The target was a DUF2969 family protein.

Target sequence: MSKKNKAVEVDIIETDRHKGDQVDLEVKVKKKTIGQIQKKPGQNQVSALMSSGKKRQVKSVDEAIQAIIAEYNLHDL

Starting antibody Fv, with VH and VL each numbered sequentially: VH: QVQLVQSGAEVKKPGASVKVSCKASGYTSTNYAINWVRQAPGQGLEWMGEIIMKSGLTYYDEKFQGRVTMTRDTSISTAYMELSRLRSDDTAVYYCAREEYKGGGAFAYWGQGTTVTVSS VL: DIQMTQSPSFLSASVGDRVTITCRASQSVNNLLAWYQQKPEKAPKRLIYKASNLDSGVPSRFSGSGSGTEFTLTISSLQPEDFATYYCQQDYLDPSTFGQGTKLEIK

Modelled complex:
């Protein structure tokens, strides 16, 4: 187990579609979008669109961020 | 050379659990994912889930949620899949598989398979 | 869930024939589709990833094409060692899913 993950600094940016109960976020590393997070109003699940193009359904925004980072590390390193 | 070597065949009774191991050799980092796929006799391939070796994050097919647990021990480069409350229709060959390091998507390397037989 | 439907389920062909196997997804999987060959009593072997990329060590007679919902695997000149079952797989959306398989028999 590493003490610190030194490789990835991420920014979470709201898009124009992020309003009210609609979640729409971009995840960026060094100004490059590595994924998107979306949740439609009335839905319990959160959609993570990852840098590989793969899409995962998860239970929270935090889990979506984790999935996007994990996928970025697997394929973009 | 990446190789995935799985534990040996298992015979179980309904209601029991089975834990299959998958050891990676030729390995140089923990930065990969292990997927588990099963194949019932004469049938096609069925994805069960995946574990990210570095973080331990897991993603399961809903049909196995509550019965499957995927774990890993990075110090010995080994992934585990445990399936509980076994039924006769869980009789299958269980494969571990991983993506190629820079390939993205799909499974470049496969274990030899572990036959699990569930019979009364 | 994304359903993957292969066509045909069974195919009988002669050595030297051109063989085409089709895989249809119930919704778009972009290009995140792979093809596998499986021989009896063996683990699957990846042939194609990301719809059209040939895996290393796979003979050039194999090729893949398509995107979105329709994909093909082509064997340009069938060889005796190509007798096997072929599967497509989408790895775009969990759960990852496979086609039902195409059993290729040599006449």
């Amino acid at each position: 187990m590493s003490k610190k993950n030194k490789a990835v600094e991420v920014d979470i940016i709201e898009t124009d579609r992020h309003k009210g109960d609609q979640v729409d976020l971009e995840v960026k590393v060094k100004k490059k979008t590595i994924g998107q997070i979306q949740k439609k109003p009335g839905q319990n699940q959160v959609s993570a669109l990852m840098s590989s193009g793969k899409k995962r359904q998860v239970k929270s925004v935090d889990e979506a961020i984790q999935a996007i980072i994990a996928e970025y590390n697997l394929h973009d390193l | 050379q990446v190789q995935l070597v799985q534990s040996g065949a298992e015979v179980k009774k309904p209601g029991a659990s089975v834990k299959v191991s998958c050891k990676a050799s030729g390995y140089t980092s923990t930065n990969y994912a292990i997927n588990w796929v099963r194949q019932a006799p004469g049938q096609g391939l069925e994805w069960m889930g995946e574990i990210i070796m570095k973080s331990g994050l897991t993603y399961y097919d809903e049909k196995f949620q509550g019965r499957v647990t995927m774990t890993r021990d990075t110090s010995i480069s080994t992934a585990y899949m445990e399936l509980s409350r076994l039924r006769s229709d869980d009789t299958a060959v269980y494969y571990c598989a991983r993506e190629e390091y820079k390939g993205g998507g799909a499974f470049a390397y496969w274990g030899q398979g572990t036959t699990v037989t569930v019979s009364s | 869930d994304i359903q993957m439907t292969q066509s045909p389920s069974f195919l009988s062909a002669s050595v030297g024939d051109r063989v085409t196997i089709t895989c249809r997804a119930s919704q778009s999987v972009n290009n995140l589709l792979a093809w596998y060959q499986q021989k009896p009593e063996k683990a699957p072997k990846r042939l194609i990833y990301k719809a059209s990329n040939l895996d290393s060590g796979v003979p050039s007679r194999f090729s893949g094409s398509g995107s979105g919902t329709e994909f093909t695997l082509t064997i340009s000149s069938l060889q005796p060692e190509d007798f096997a079952t072929y599967y497509c797989q989408q790895d775009y959306l969990d759960p990852s899913t496979f086609g039902q398989g195409t059993k290729l028999e040599i006449k």

All structures and outcomes here were computed, and none was checked by experiment.

The first mutant combined VH Y32K, VH Y101L, VL Y92M and VL L93G. Both VH tyrosines had grazed target L74. VL Y92 had rested on target G53 and K55, pairing backbones with K55, which VL L93 also touched. Applied to the running best, then the starting design, the edits were predicted to strongly disfavor binding. No reliable pose emerged. Lost packing around target K55 may have contributed, but no edit could be singled out.

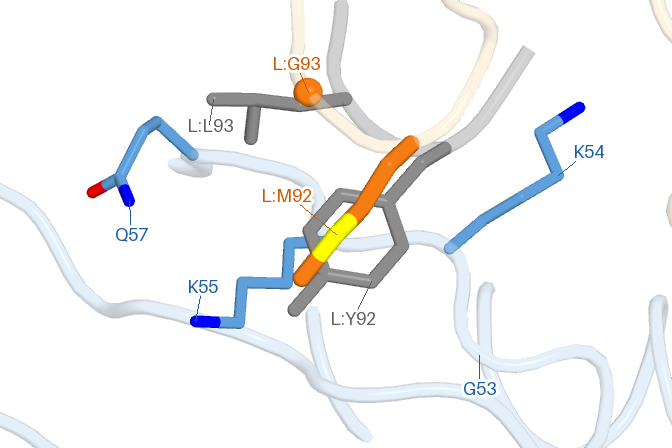
VL Y92M and L93G beside target G53, K54, K55 and Q57, with old side chains gray, new ones orange and target residues blue. Throughout, dashed lines are the polar contacts of just the one model drawn; the text goes by what most predictions agree on, which may be fewer bonds.

VH Y32Q and A33G replaced two residues that had only brushed target L74. Relative to the running best, they made a roughly equivalent binder in the prediction and were not kept. VH Q32 retained the light touch, while VH G33 had no steady contact. Neither original side chain seemed to contribute much.

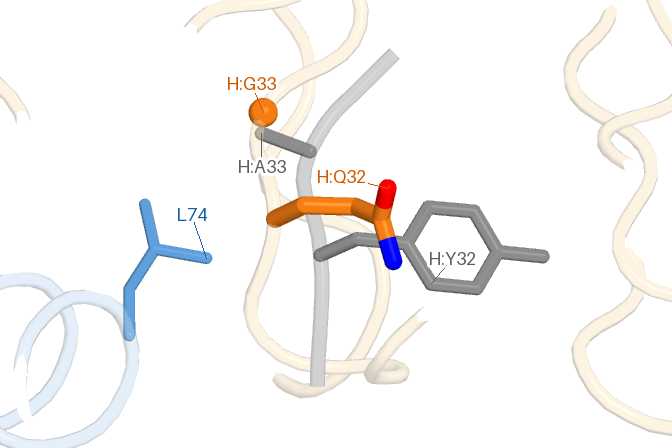
VH Y32Q and A33G near target L74.

VH E50D shortened a CDR-H2 acid that had formed salt bridges with target K54 and R56. As far as predicted binding went, the edit was highly detrimental. The complex could no longer be modelled with confidence. Aspartate has the same charge but one less methylene, so reach probably mattered here.

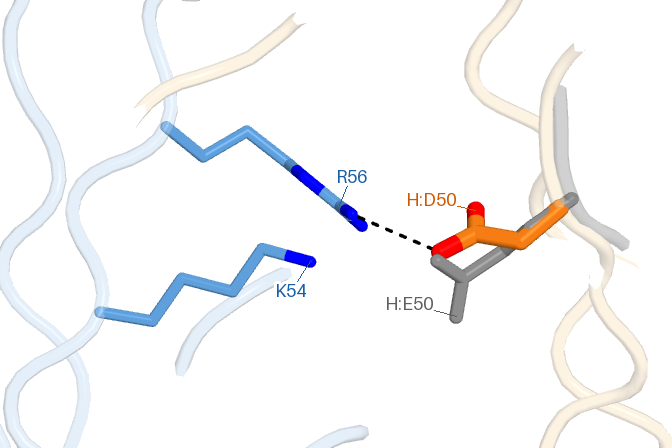
VH E50D with target K54 and R56.

The next mutant paired VH Y101W with VL D94T. The tyrosine had skimmed target L74, and the aspartate had made salt bridges to target K54 and R56. With these swapped in, the binder was predicted to end up weaker. VH W101 lay against target H75, VL T94 hydrogen-bonded to the target K55 backbone, and VL L93 reached target Q57. These gains apparently could not make up for the salt bridges and a lost hydrogen bond from VH N31 to target N73.

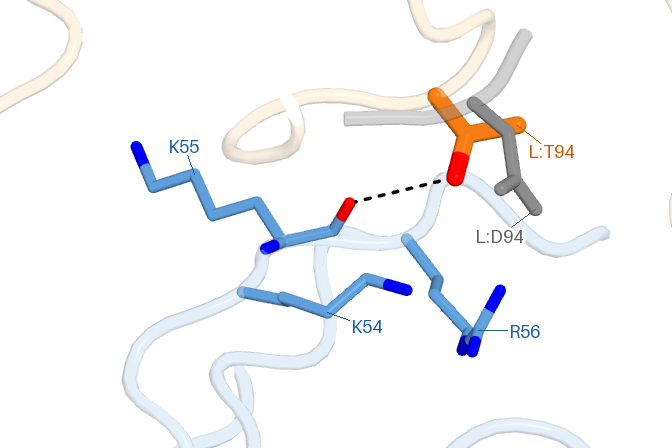
VL D94T beside target K54, K55 and R56.

VL D91L put a hydrophobic side chain in place of a CDR-L3 acid that had formed a salt bridge with target K54. Computed against the running best, the outcome was positive for binding, and the edit was carried forward. VL L91 only grazed that lysine, which also lost its bridge to VH E50. The contacts did not explain the gain. Possibly three acids around one lysine had been too many, given the cost of removing water from each.

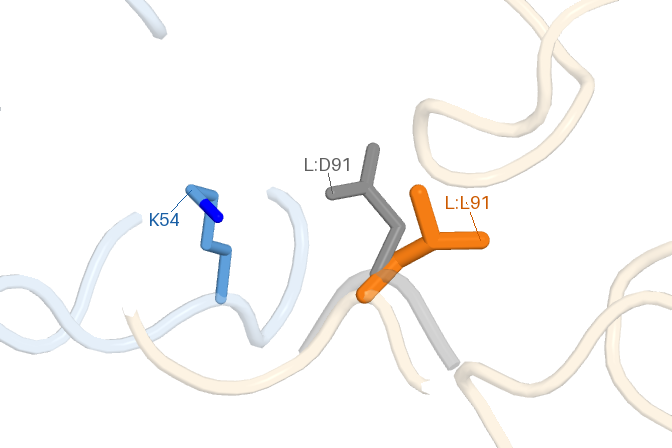
VL D91L next to target K54.

VH L57Q and VL L93E replaced leucines that had rested on target Q66 and K55, respectively. The predicted affinity trailed that of the running best by a wide margin. VH Q57 made only glancing contact with target E63, Q66 and A67, while VL E93 stayed against target K55 without forming a salt bridge. VH E99 no longer sat near the like-charged target E71, but any relief was evidently outweighed, perhaps by lost nonpolar packing at either leucine site.

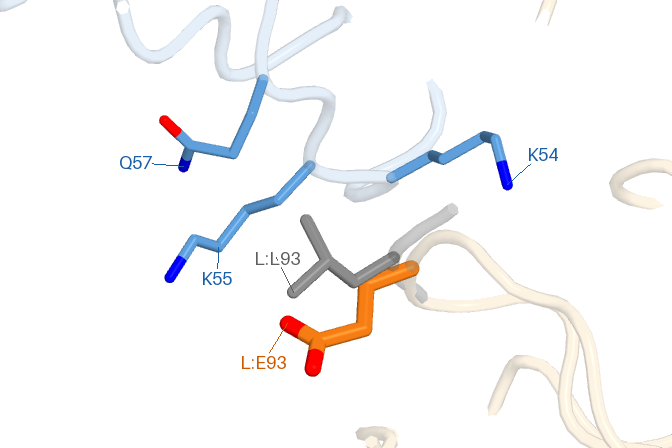
VL L93E among target K54, K55 and Q57.

Another mutant introduced two phenylalanines, VH L57F and VL Y92F. The leucine had contacted target Q66, and the tyrosine had held target K55 through packing and a backbone hydrogen bond. Applied to the running best, the pair disfavored modelled binding. Those contacts all survived, and VL F92 added one with target G53, so the cause was unclear. Extra bulk at VH 57 or the missing hydroxyl at VL 92 could have been responsible.

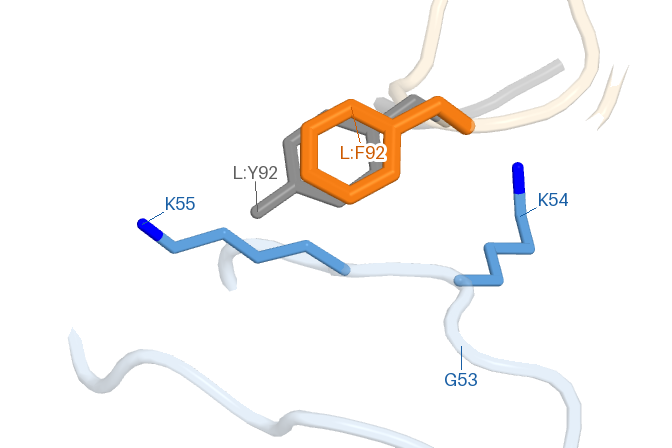
VL Y92F alongside target G53, K54 and K55.

VH Y59Q and VL D94E altered two partners of target R56. The tyrosine had leaned on it, and the aspartate had bridged both it and target K54. Relative to the running best, the edits made a much poorer predicted binder. No dependable pose was found. Removing a ring while lengthening the acid may have disturbed the fit around the arginine, although charge was conserved.

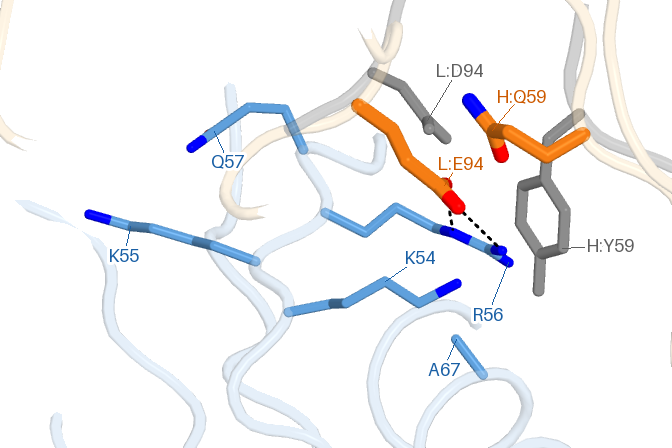
VL D94E and VH Y59Q with target K54 through Q57 and A67.

VH K54N in CDR-H2 and VH E100N in CDR-H3 neutralized two residues with no lasting target contact. For computed binding, the pair was beneficial, and both edits joined the running best. VH N54 lightly touched target N73, and VH N100 still had no steady partner. VH E99 ceased to lie near target E71, so reduced repulsion was a plausible reason, though the same change had not rescued the mutant with VH L57Q and VL L93E.

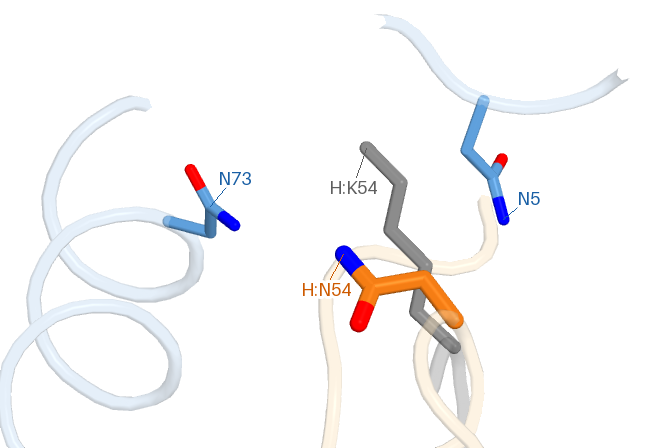
VH K54N near target N5 and N73.

VH N31M came with VL D94K. The asparagine had been brushing target N73 and L74, while the aspartate paired with target K54 and R56. Once these were swapped in, the binder was expected to be far weaker. It could not be placed confidently on the target. A lysine facing two basic residues was the likeliest problem, but the methionine's share was unknown.

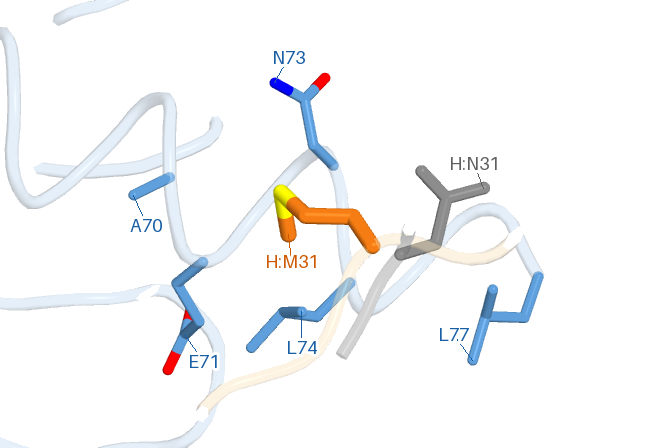
VH N31M, laid onto the earlier design's pose, near target A70, E71, N73, L74 and L77.

The following mutant carried VH I52F with VL N30D, L32F and L93N. VH I52 had sat against target A70, VL N30 had grazed target G53, VL L32 had covered target G53 and K54, and VL L93 had met target K55. Computed against the running best, the outcome was strongly negative for binding. There was no trustworthy pose to inspect. The rings may have crowded occupied sites, or the polar replacement at VL 93 may have cost packing.

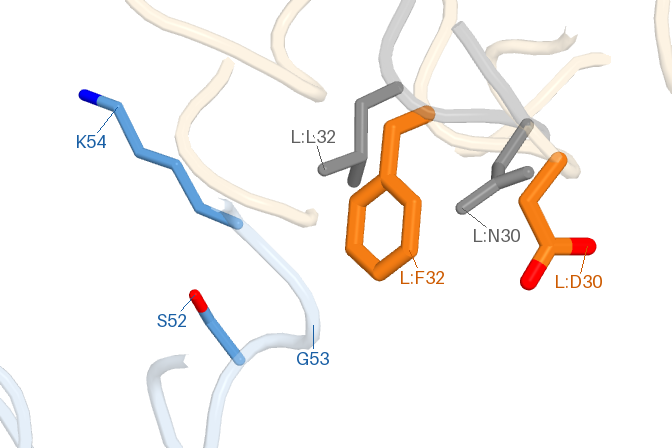
VL L32F and N30D beside target S52, G53 and K54.

VH T30L, S55A, E99N and G104R were tried together. Of the old residues, only VH E99 had touched the target with any regularity, lightly at L74. The modelled affinity exceeded that of the running best, and all four edits were kept. VH R104 lay against target S52, K54 and E71 and formed a salt bridge with E71, despite approaching the positive target R56. VH N99 grazed target D76, VH N31 settled onto target N73 and L74, and VH L30 and A55 made no steady contact. Adding a base and removing an acid probably suited CDR-H3 to the target's acidic E71 and D76, though no edit was tested alone.

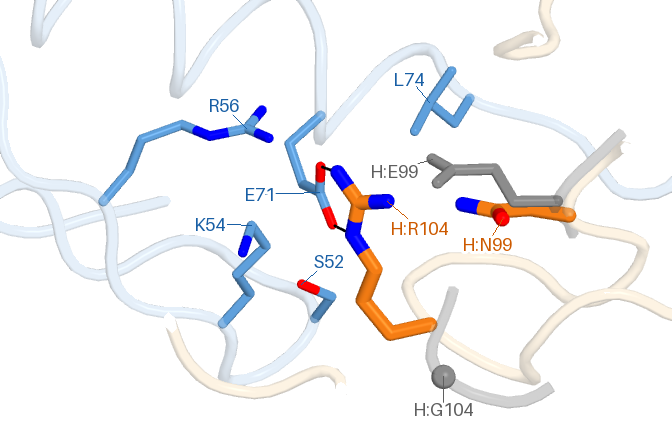
VH G104R and E99N with target S52, K54, R56, E71 and L74.

VH A33I enlarged a CDR-H1 residue that had just reached target L74. Applied to the running best, it was about neutral for predicted binding and was not adopted. The isoleucine packed against target L74 and VH R98 gained contact with target L77, but VH N31 lost its packing on target N73. The gains and the loss may have cancelled.

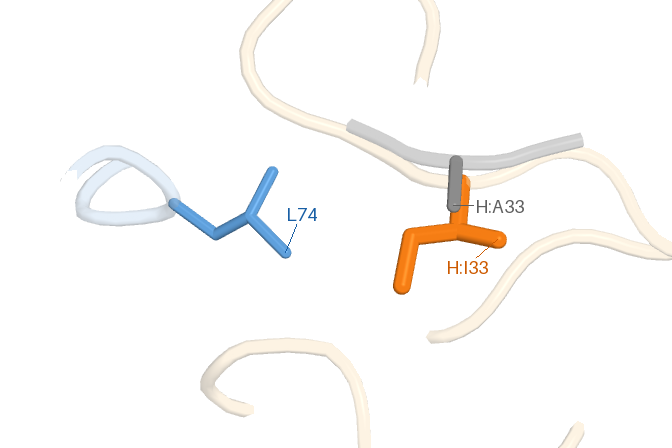
VH A33I next to target L74.

VH G26S, N99Q and N100P were combined with VL L32F. VH G26 had no steady partner, VH N99 had skimmed target D76, and VH N100 had held that aspartate by packing and a backbone hydrogen bond. VL L32 had lain over target G53 and K54. Relative to the running best, this mutant was modelled as a far poorer binder. VL F32 extended to target S52, but VH P100 only brushed target L74 and D76. Backbone bonds from VH Y101 to target D76 and VH N31 to target H75 also disappeared. Proline lacks an amide hydrogen and restricts the backbone, so it may have disrupted this network.

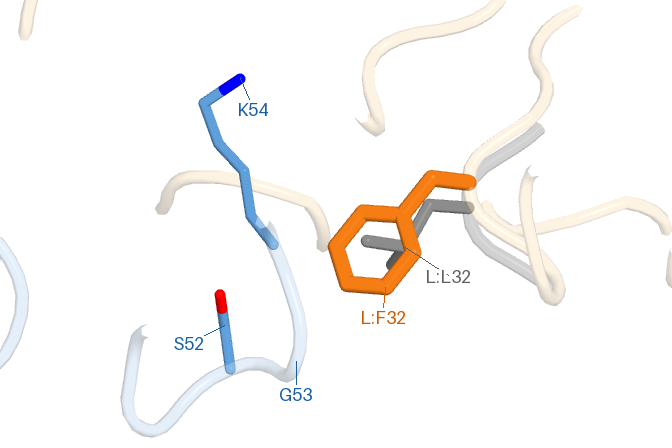
VL L32F against target S52, G53 and K54.

Next came VH N54K, N100E and R104G with VL D94T. VH N54 by then had no stable contact, VH N100 had engaged target D76, VH R104 had met target S52, K54 and E71, and VL D94 had bridged target K54 and R56. As far as predicted binding went, the set was very detrimental. None of the restored VH residues held the target, and VH N31 lost packing and its backbone bond to target H75. VL T94 hydrogen-bonded to target K55 and R56, and VH E50 regained its bridge to target K54, apparently too little to offset the losses.

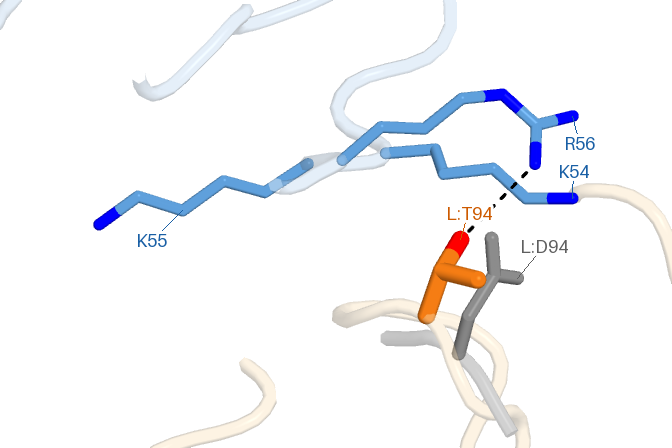
VL D94T with target K54, K55 and R56.

VH Y101R replaced a tyrosine that had packed against target D76 and bonded to it through the backbone. With arginine swapped in, the mutant was predicted to bind much like the running best, which stayed in place. VH R101 only grazed target L74, H75 and L77, and VH N31 lost packing and its backbone bond to target H75. The contacts did not explain why this cost so little. A positive charge near target D76 may have compensated.

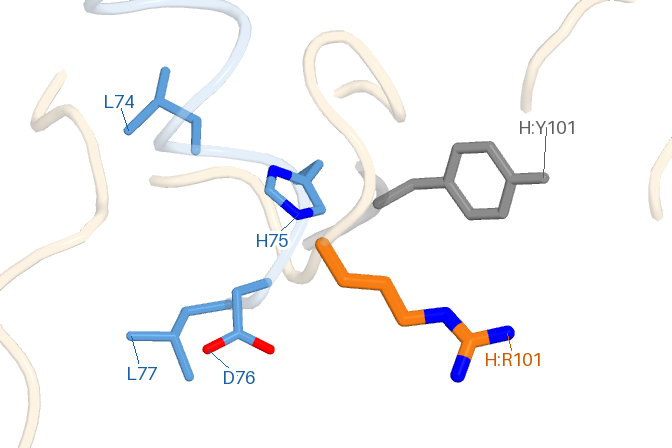
VH Y101R near target L74, H75, D76 and L77.

VH E50Q and Y101N accompanied VL N30T and D94E. VH E50 had bridged target R56, VL D94 had bridged target K54 and R56, VH Y101 had held target D76, and VL N30 had no regular contact. Computed against the running best, the result was negative for binding. VH Q50 made a hydrogen bond in place of its salt bridge, VL E94 bridged only target R56, and VH N101 kept just faint contacts. VH R104 also came off target K54. Weaker charge pairing with the target's basic strand was one likely cause.

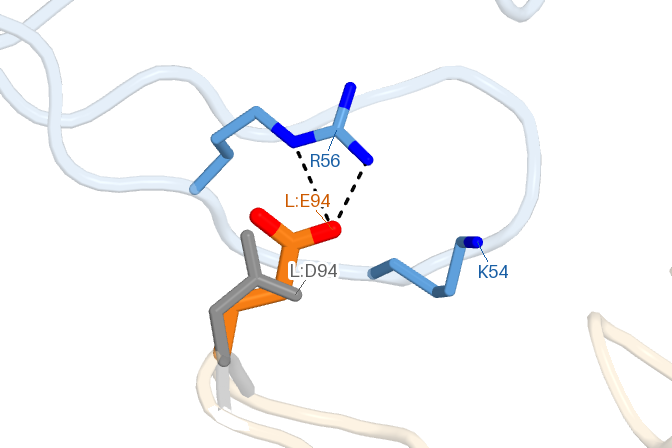
VL D94E beside target K54 and R56.

VH N31D, L57R and Y101D were tried with VL Y92F. VH N31 had packed along target N73 to H75 and hydrogen-bonded to H75, while the others had contacted target Q66, D76 and K55, respectively. The expected affinity trailed that of the running best. VH D31 kept its bonds to target H75 but lost the neighboring packing, and VH D101 scarcely reached target D76. VH R57 and VL F92 retained their partners. New acids near target D76 may have been unfavorable, though VL Y92F had also appeared in an earlier setback.

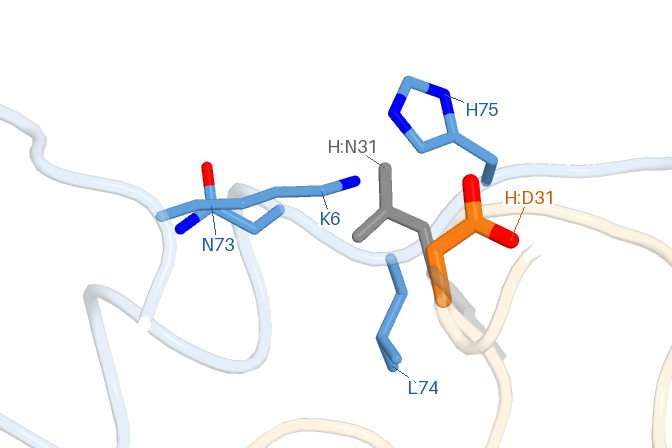
VH N31D with target K6, N73, L74 and H75.

The best design overall carried VL D91L and VH T30L, K54N, S55A, E99N, E100N and G104R. It had a confidently modelled interface and was predicted to bind far better than the start.

Final sequence: VH: QVQLVQSGAEVKKPGASVKVSCKASGYTSLNYAINWVRQAPGQGLEWMGEIIMNAGLTYYDEKFQGRVTMTRDTSISTAYMELSRLRSDDTAVYYCARNNYKGRGAFAYWGQGTTVTVSS VL: DIQMTQSPSFLSASVGDRVTITCRASQSVNNLLAWYQQKPEKAPKRLIYKASNLDSGVPSRFSGSGSGTEFTLTISSLQPEDFATYYCQQLYLDPSTFGQGTKLEIK

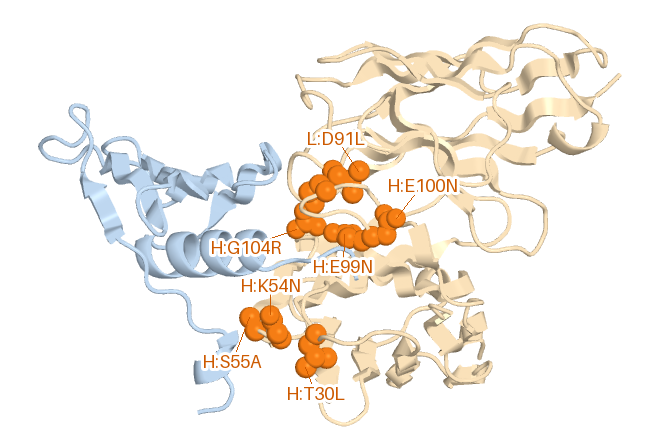
The whole final complex, with the target pale blue, the binder pale orange and side chains that differ from the start as orange spheres.

The predictions favored a binder that held two regions of the target. At the basic strand, target G53 to R56, they favored acids of particular lengths: glutamate at VH 50 for target R56, and aspartate at VL 94 for target K54 and R56. At VL 91, leucine was preferred to a further acid. VL L32, Y92 and L93 and VH Y59 supplied nonpolar and aromatic packing, with VL Y92 also pairing backbones with target K55.

Along the helix and tail, target Q66 to L77, the favored design set aliphatic VH L57 and I52 against target Q66 and L74, and VH N31 hydrogen-bonded to target H75. Its CDR-H3 had neutral asparagines at VH 99 and 100, backbone bonds from VH 100 and 101 to target D76, and an arginine at VH 104 paired with target E71. VH 32 and 33 tolerated some change, and VH 101 accepted arginine.

The clearest edit to avoid was shortening VH E50. The predictions also went against replacing VL D94, Y92 or L93, replacing VH L57 or Y59, enlarging VL L32, and putting proline or acids near target D76, although that evidence came only from mutants with several edits.